# Minibinder against a four helix bundle protein from Bacteroidota

## The target and the starting design

The target is a four helix bundle protein from Bacteroidota; the sequence used may be one domain of it. The binder is a minibinder of 64 residues.

Target sequence: MKENVILKKTFDFSLNVIKYCELLHGQKKFVISNQLLRSGTSIGANTREAQNSESKNDFIHKFKIAAKEIEETNYWLLLCQHSESYPNCEDLIQN

Starting design: DEIEKEVEEAAKELKETNPNSTVGLMKAFKAAIFYAEEIDKADDKDLEDLKKKVEEVLDKLLGQ

The two are predicted to dock like this:
Amino acid sequence: MKENVILKKTFDFSLNVIKYCELLHGQKKFVISNQLLRSGTSIGANTREAQNSESKNDFIHKFKIAAKEIEETNYWLLLCQHSESYPNCEDLIQN
Amino acid sequence: DEIEKEVEEAAKELKETNPNSTVGLMKAFKAAIFYAEEIDKADDKDLEDLKKKVEEVLDKLLGQ
């Protein structure tokens, strides 16, 4: 069911984050995997919550929360990118 | 008019990135937030109109 482009995009991103976090888990990189999973999937969750907002301030705020989670997710991915022996995550950062 | 110009510039930048990535998503969200805040300041539209306009902007930015 695809009714909202940003909901679809953030959902697909979340699925890709899950796949990468499973690779991290298989390589016993548990701490970063948990941080990345939380922040990466929170982007779509907050975007979905924005659709249910009851005020203009709440709507904008939820988008700002999602943007904050995007920044955090980017930071975790950059750490993975610059660490030895971490799986490739370039497509999650920019491709 | 100036708002629409900013949206057009954001769309141009998004064509050069993967919108399913943190860089692409950040550009989309920053543009949407900027647009929503400018509409809210310039116009006292209700919540549903704001949601619709933001969806339309995001559809243009990420559509296809």

The starting design sits on the target mainly through its second and third helices. In the middle of helix 2, binder F29 is buried among target residues I6, T10, T47, F63, A66 and I70. Binder L50, V54, L58 and L62 line one side of helix 3 and cover a greasy strip that includes target F59, I60, F63, I6 and V5. At one end, the loop before helix 2 and the first turn of that helix run along the target's tail, L92 to N95. At the other end, the loop between helices 2 and 3 lies near target K56. Binder E37 and D40 add salt bridges to target K64 and K56.

The structures and binding outcomes on this page are all computer predictions, and nothing here has been measured in the lab.

Each variant is built on the best design so far and compared with it.

## T22->F

The T22->F variant's predicted affinity for the target decreases, so T22 stays. This residue opens binder helix 2. Threonine touches target F13, T73 and N74, and hydrogen-bonds to the N74 side chain and the I93 backbone. Phenylalanine gives up those two bonds for wider greasy contact, adding I70, L77 and I93, while neighboring binder V23 loses its contacts with I93 and Q94. The likely problem is size: the ring seems too bulky for this tight corner.

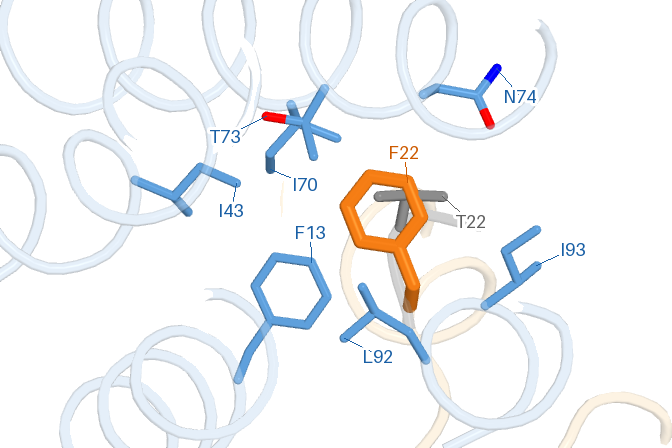
Close-up of T22->F, with the old side chain in gray, the new one in orange and target residues F13, I43, I70, T73, N74, L92 and I93 in blue. Throughout, dashed lines are the polar contacts of just the one model drawn; some don't hold up in repeat predictions, and the text doesn't count them.

## L47->E

In the L47->E variant, the bond with the target is predicted to be about as strong as in the best design so far, and the change is not kept. Position 47 sits at the start of binder helix 3, where leucine rests on target E54, S55 and K56. Glutamate stays against S55 and K56 and hydrogen-bonds to S53 and the S55 backbone. New polar contacts probably make up for the lost greasy ones at this exposed edge.

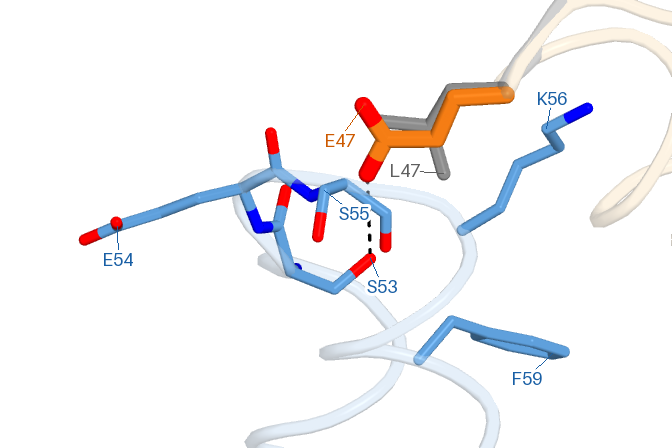
Close-up of L47->E beside target residues S53, E54, S55, K56 and F59.

## E37->H

The next variant changes E37->H, and the expected result for binding is no clear net effect; E37 stays. This residue is on binder helix 2, where glutamate lies against target I60 and forms a salt bridge with K64. Histidine keeps the I60 contact and exchanges the salt bridge for a hydrogen bond to K64. That remaining polar link may be enough to hold the balance.

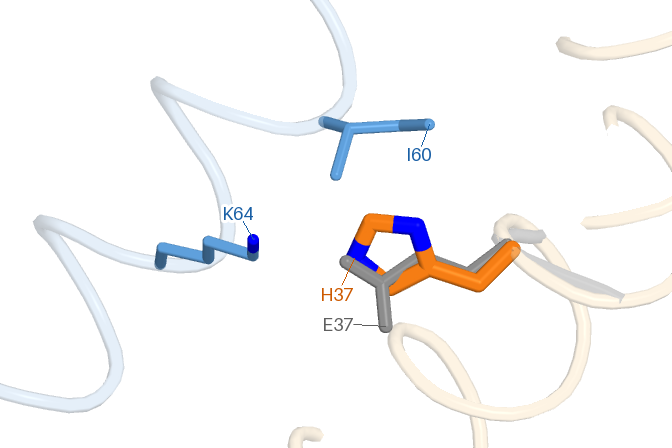
Close-up of E37->H beside target residues I60 and K64.

## V54->N

Here's my read on V54->N: probably no real difference in predicted affinity, so the best design so far is unchanged. V54 is on binder helix 3 and touches two target rings, F59 and F63. Asparagine is similar in size but polar, and it keeps only the F59 contact. The contacts alone would suggest a small loss, so they don't explain the result.

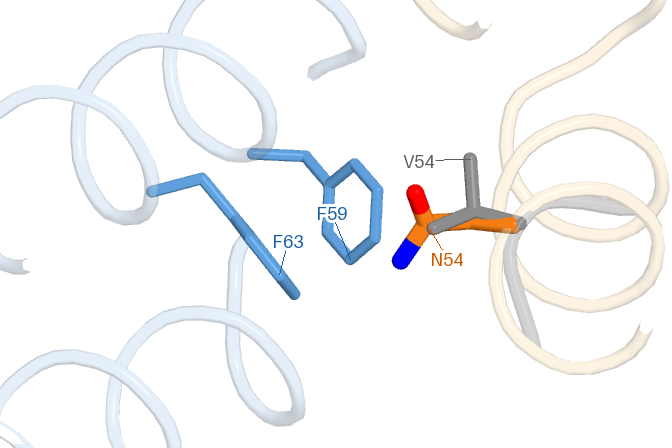
Close-up of V54->N beside target residues F59 and F63.

## T22->F, I33->F and L47->E

The binder with T22->F, I33->F and L47->E together is predicted to underperform the best design so far by a wide margin, and none of the three is carried forward. F22 again loses threonine's hydrogen bonds to N74 and the I93 backbone. On helix 2, F33 keeps isoleucine's contacts with target F63 and K64 and adds A67. E47 keeps its place against E54, S55 and K56.

Alone, T22->F is predicted to weaken binding and L47->E to leave it level. The larger drop here could come from I33->F or from the combination, and this variant can't separate them.

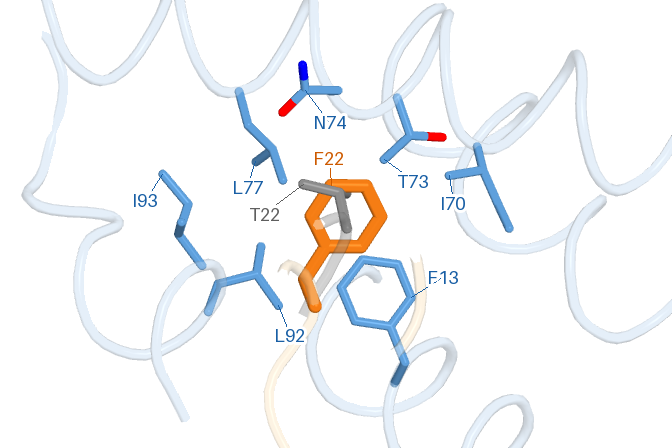
Close-up of T22->F in the triple variant, beside target residues F13, I70, T73, N74, L77, L92 and I93.

## D46->E

The D46->E variant's predicted affinity for the target is maintained, and D46 stays. This residue is in the loop between binder helices 2 and 3, at the fringe of target K56. Glutamate carries the same negative charge on a slightly longer side chain and makes the same marginal contact, which probably explains why little changes.

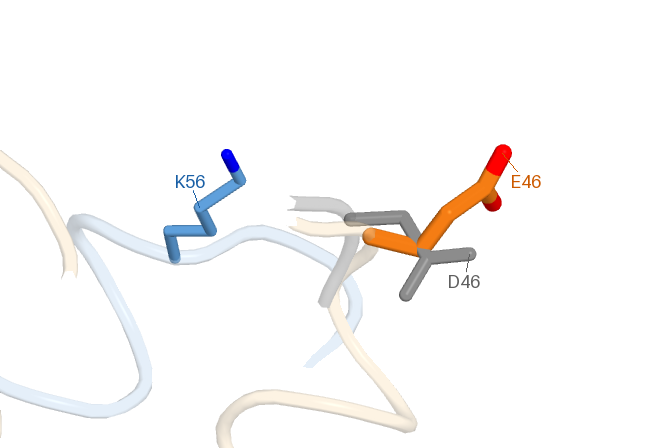
Close-up of D46->E beside target residue K56.

## T22->V, V23->I and E55->D

In the variant with T22->V, V23->I and E55->D, the bond with the target is predicted to be about as strong as in the best design so far, and all three changes are dropped. V22 loses threonine's side-chain hydrogen bonds but gains contact with target I70, L77 and I93. I23 keeps its backbone pairing with I93 and loses touch with Q94. On helix 3, the shorter D55 nearly loses target N4.

Valine makes greasy contacts much like those of phenylalanine at position 22, without the bulk. That fits size as the trouble with F22, though the two accompanying changes blur the comparison.

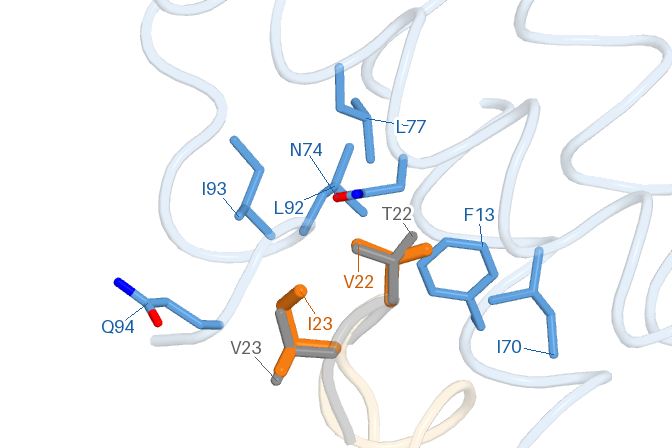
Close-up of T22->V and V23->I beside target residues F13, I70, N74, L77, L92, I93 and Q94.

## T17->V

The next variant changes T17->V, and the expected result for binding is an improvement. V17 is carried forward. Position 17 is in the loop before binder helix 2, where both threonine and valine only graze target Q94. The contacts don't explain the gain.

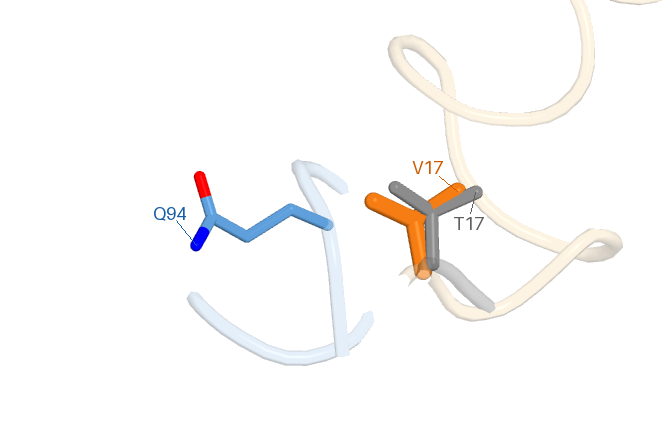
Close-up of T17->V beside target residue Q94.

## N20->S

Here's my read on N20->S: probably a gain in affinity, according to the prediction. S20 joins V17 in the best design so far. Asparagine sits in the same binder loop and makes only marginal contact with target K9, F13 and D91. Serine hydrogen-bonds to the K9 backbone, and neighboring binder P19 now rests on K9 as well. A small hydroxyl side chain probably suits this close approach better than the larger amide.

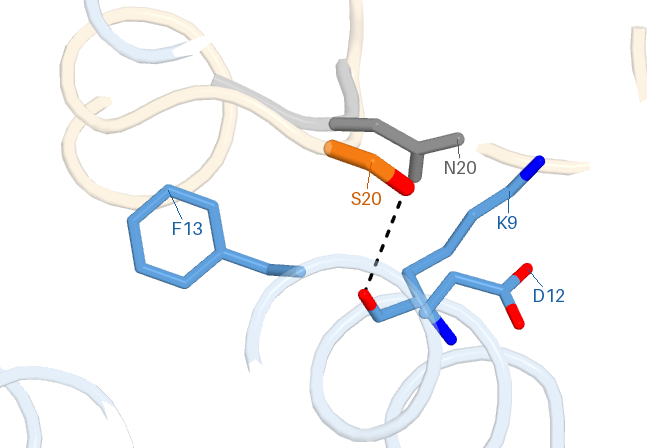
Close-up of N20->S beside target residues K9, D12 and F13.

## N18->Q

The binder with N18->Q is predicted to underperform the best design so far, so N18 stays. This loop residue pairs backbone to backbone with target Q94, while its side chain hydrogen-bonds to the N95 backbone. Glutamine keeps the pairing and still touches N95, but loses the side-chain bond. The same amide on a longer arm probably fits less well.

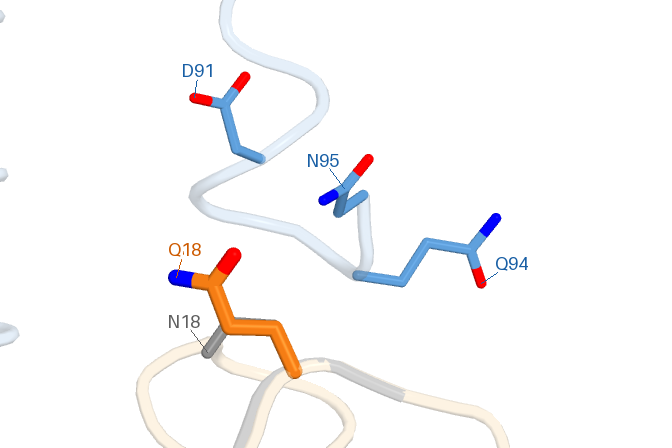
Close-up of N18->Q beside target residues D91, Q94 and N95.

## N18->K

The N18->K variant's predicted affinity for the target decreases, and N18 stays again. Lysine keeps the backbone pairing with target Q94 but loses both the side-chain hydrogen bond and the contact with N95. As with glutamine, the missing bond to the N95 backbone is the likeliest reason.

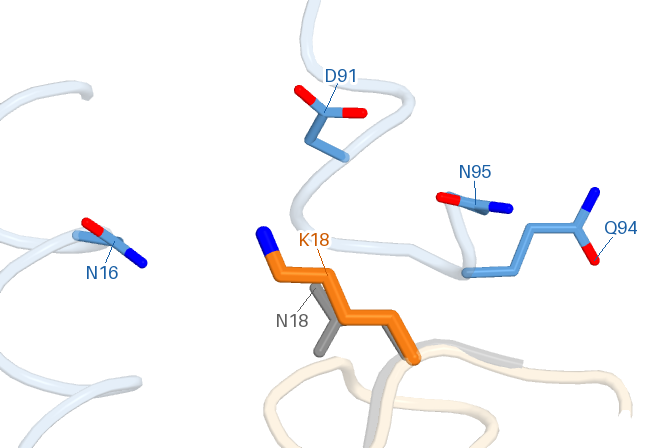
Close-up of N18->K beside target residues N16, D91, Q94 and N95.

## P19->S

In the P19->S variant, the bond with the target is predicted to be weaker than in the best design so far, and P19 is retained. Proline lies against target K9 from the binder loop. Serine hydrogen-bonds to K9 instead, but neighboring binder S20 loses its bond to the K9 backbone. Proline is the stiffer residue, so it may help hold the loop in place.

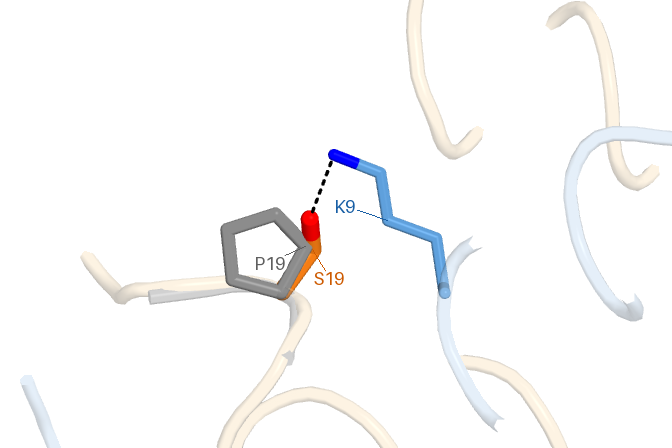
Close-up of P19->S beside target residue K9.

## P19->E, L25->Y and E37->I

The next variant combines P19->E, L25->Y and E37->I, and the expected result for binding is severe impairment. None of the changes is carried forward. In the best design so far, P19 rests on target K9, L25 on F13 and I70, and E37 on I60 with a salt bridge to K64. The model gives no trustworthy placement for this variant, so its new contacts can't be read, nor can the loss be pinned on one change.

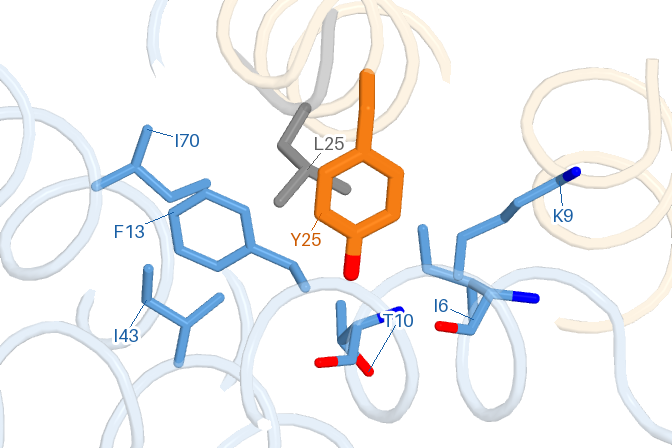
Close-up of L25->Y, with the variant laid onto the earlier design's pose, beside target residues I6, K9, T10, F13, I43 and I70.

## E37->Y

Here's my read on E37->Y: probably a loss in affinity, as predicted, so E37 stays. Tyrosine keeps the contact with target I60 and replaces the salt bridge to K64 with a hydrogen bond. Histidine makes the same exchange and comes out level in the starting design, so losing the salt bridge is not a full explanation. Tyrosine's greater bulk may add to the cost.

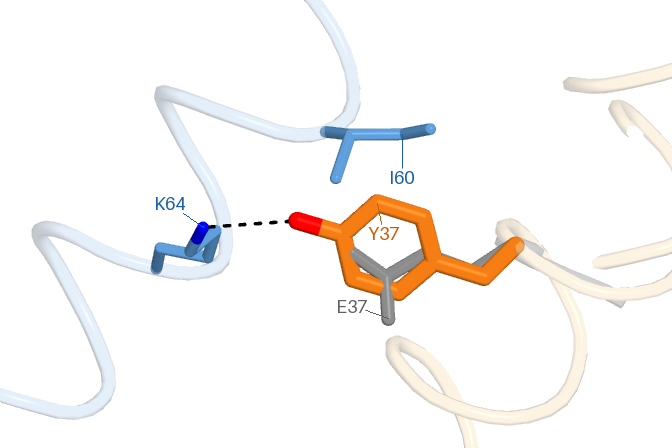
Close-up of E37->Y beside target residues I60 and K64.

## M26->S, D40->V and L47->V

The binder with M26->S, D40->V and L47->V is predicted to outbind the best design so far, and all three changes are carried forward. On helix 2, M26 covers target A67, I70 and E71, while S26 hydrogen-bonds to E71 instead. D40 loses its salt bridge with K56, but V40 still touches that residue. On helix 3, V47 keeps leucine's contacts with E54, S55 and K56, and binder K51 gains contact with Q51 and S53.

The three arrive together, so the gain can't be assigned to any one of them.

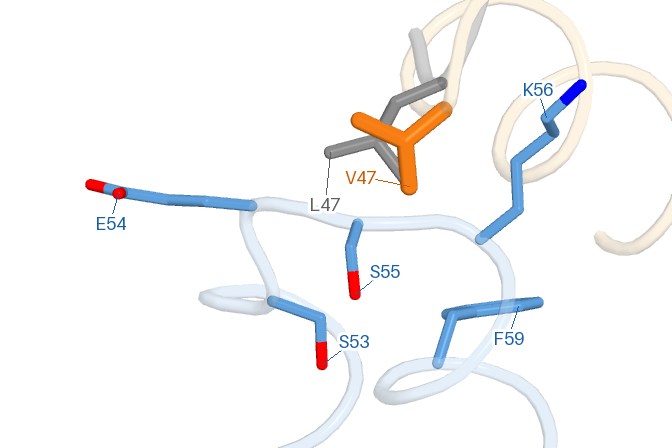
Close-up of L47->V beside target residues S53, E54, S55, K56 and F59.

## K45->A

The K45->A variant's predicted affinity for the target is maintained, and K45 stays. In the loop between helices 2 and 3, this residue reaches target K56 with a hydrogen bond from its backbone. Alanine makes the same bond, so the lysine side chain probably contributes little.

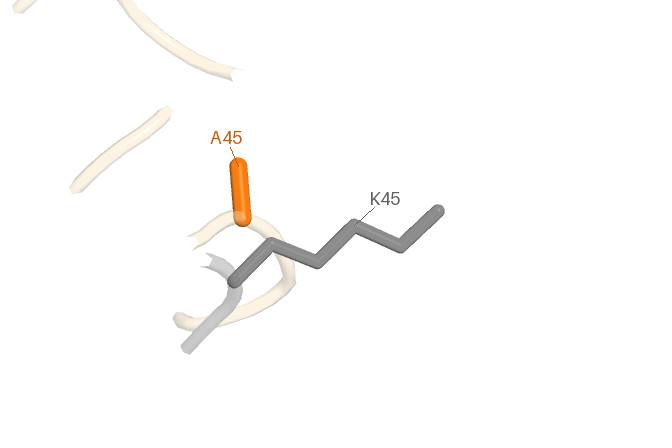
Close-up of K45->A, where no target residue is close enough to be drawn.

## V47->G

In the V47->G variant, the bond with the target is predicted to be weaker than in the best design so far, and V47 stays. Glycine has no side chain to place against target E54 and S55, and only grazes K56. Binder K51 also loses Q51. The missing side chain is the probable cause.

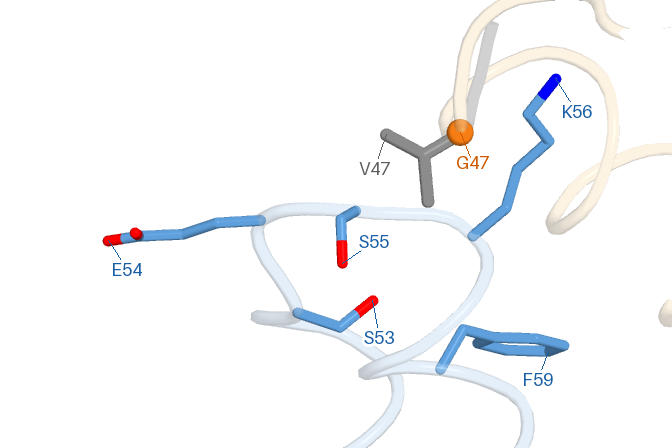
Close-up of V47->G beside target residues S53, E54, S55, K56 and F59.

## L25->F

The next variant changes L25->F, and the expected result for binding is impairment, so L25 stays. Leucine sits on target F13 and I70 from helix 2. Phenylalanine keeps both and adds I6, K9 and T10, yet the binder's P19 and S20 lose their links to K9, and A32 loses F63. The larger ring probably disturbs its surroundings more than its extra contacts repay.

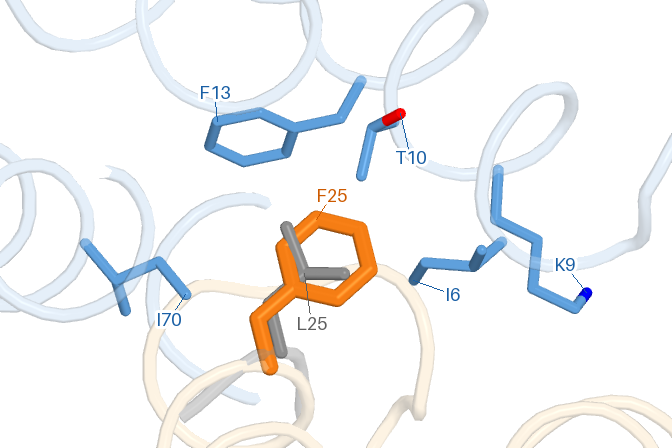
Close-up of L25->F beside target residues I6, K9, T10, F13 and I70.

## L58->K

Here's my read on L58->K: probably a large loss in affinity, going by the prediction, and L58 stays. On helix 3, leucine is set against target I6 and F63. Lysine finds no stable contact, the whole pose shifts, and binder N18 and S21 lose hold of Q94 and I93. A charged side chain is probably a poor match for this greasy patch.

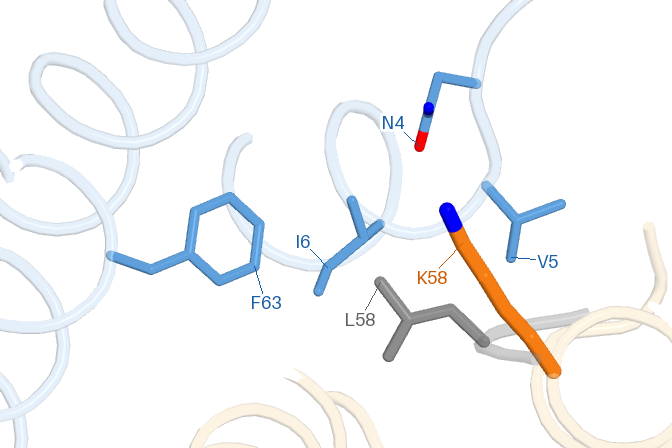
Close-up of L58->K beside target residues N4, V5, I6 and F63.

## The final design

The best design overall carries T17->V, N20->S, M26->S, D40->V and L47->V. It is predicted to bind far better than the starting design, and its modelled interface is confident.

Final design: DEIEKEVEEAAKELKEVNPSSTVGLSKAFKAAIFYAEEIVKADDKDVEDLKKKVEEVLDKLLGQ

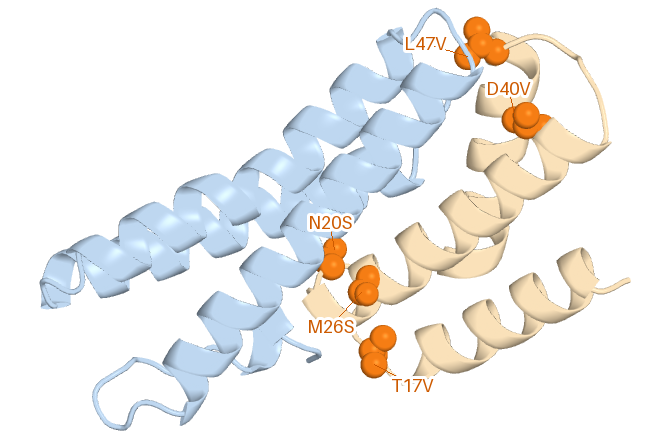
The whole final complex, with the target in pale blue, the binder in pale orange and the side chains that differ from the start as orange spheres.

## What this target wants from a binder

The predictions favor a greasy core along binder helices 2 and 3. L58 should stay greasy where it meets target I6 and F63, since lysine there is expected to be very costly. L25 is best left as leucine: phenylalanine weakens the predicted binding, and tyrosine appears only in a failed combination. F29 fills the center of the modelled interface but is never varied, so its importance is inferred from its contacts.

The loop before helix 2 needs small, well-fitted residues. N18 is favored for its side-chain bond to the N95 backbone, which both glutamine and lysine lose. P19 and S20 work together around target K9. At position 22, threonine is a sound choice and phenylalanine is one to avoid; valine seems tolerable, though it is tested only alongside other changes.

The edge near target K56 is more forgiving. Position 47 wants a side chain of some kind: glutamate is level with leucine in the starting design, valine belongs to a winning trio, and glycine is predicted to weaken binding. D46 and K45 tolerate the conservative or smaller replacements tried. At position 37, glutamate facing K64 remains the safe option, with histidine level in the starting design and tyrosine worse in a later one.

Two cautions remain. More contact is not always better, as phenylalanine at positions 22 and 25 shows. And the gain from S26, V40 and V47 belongs to the set until each is tested alone.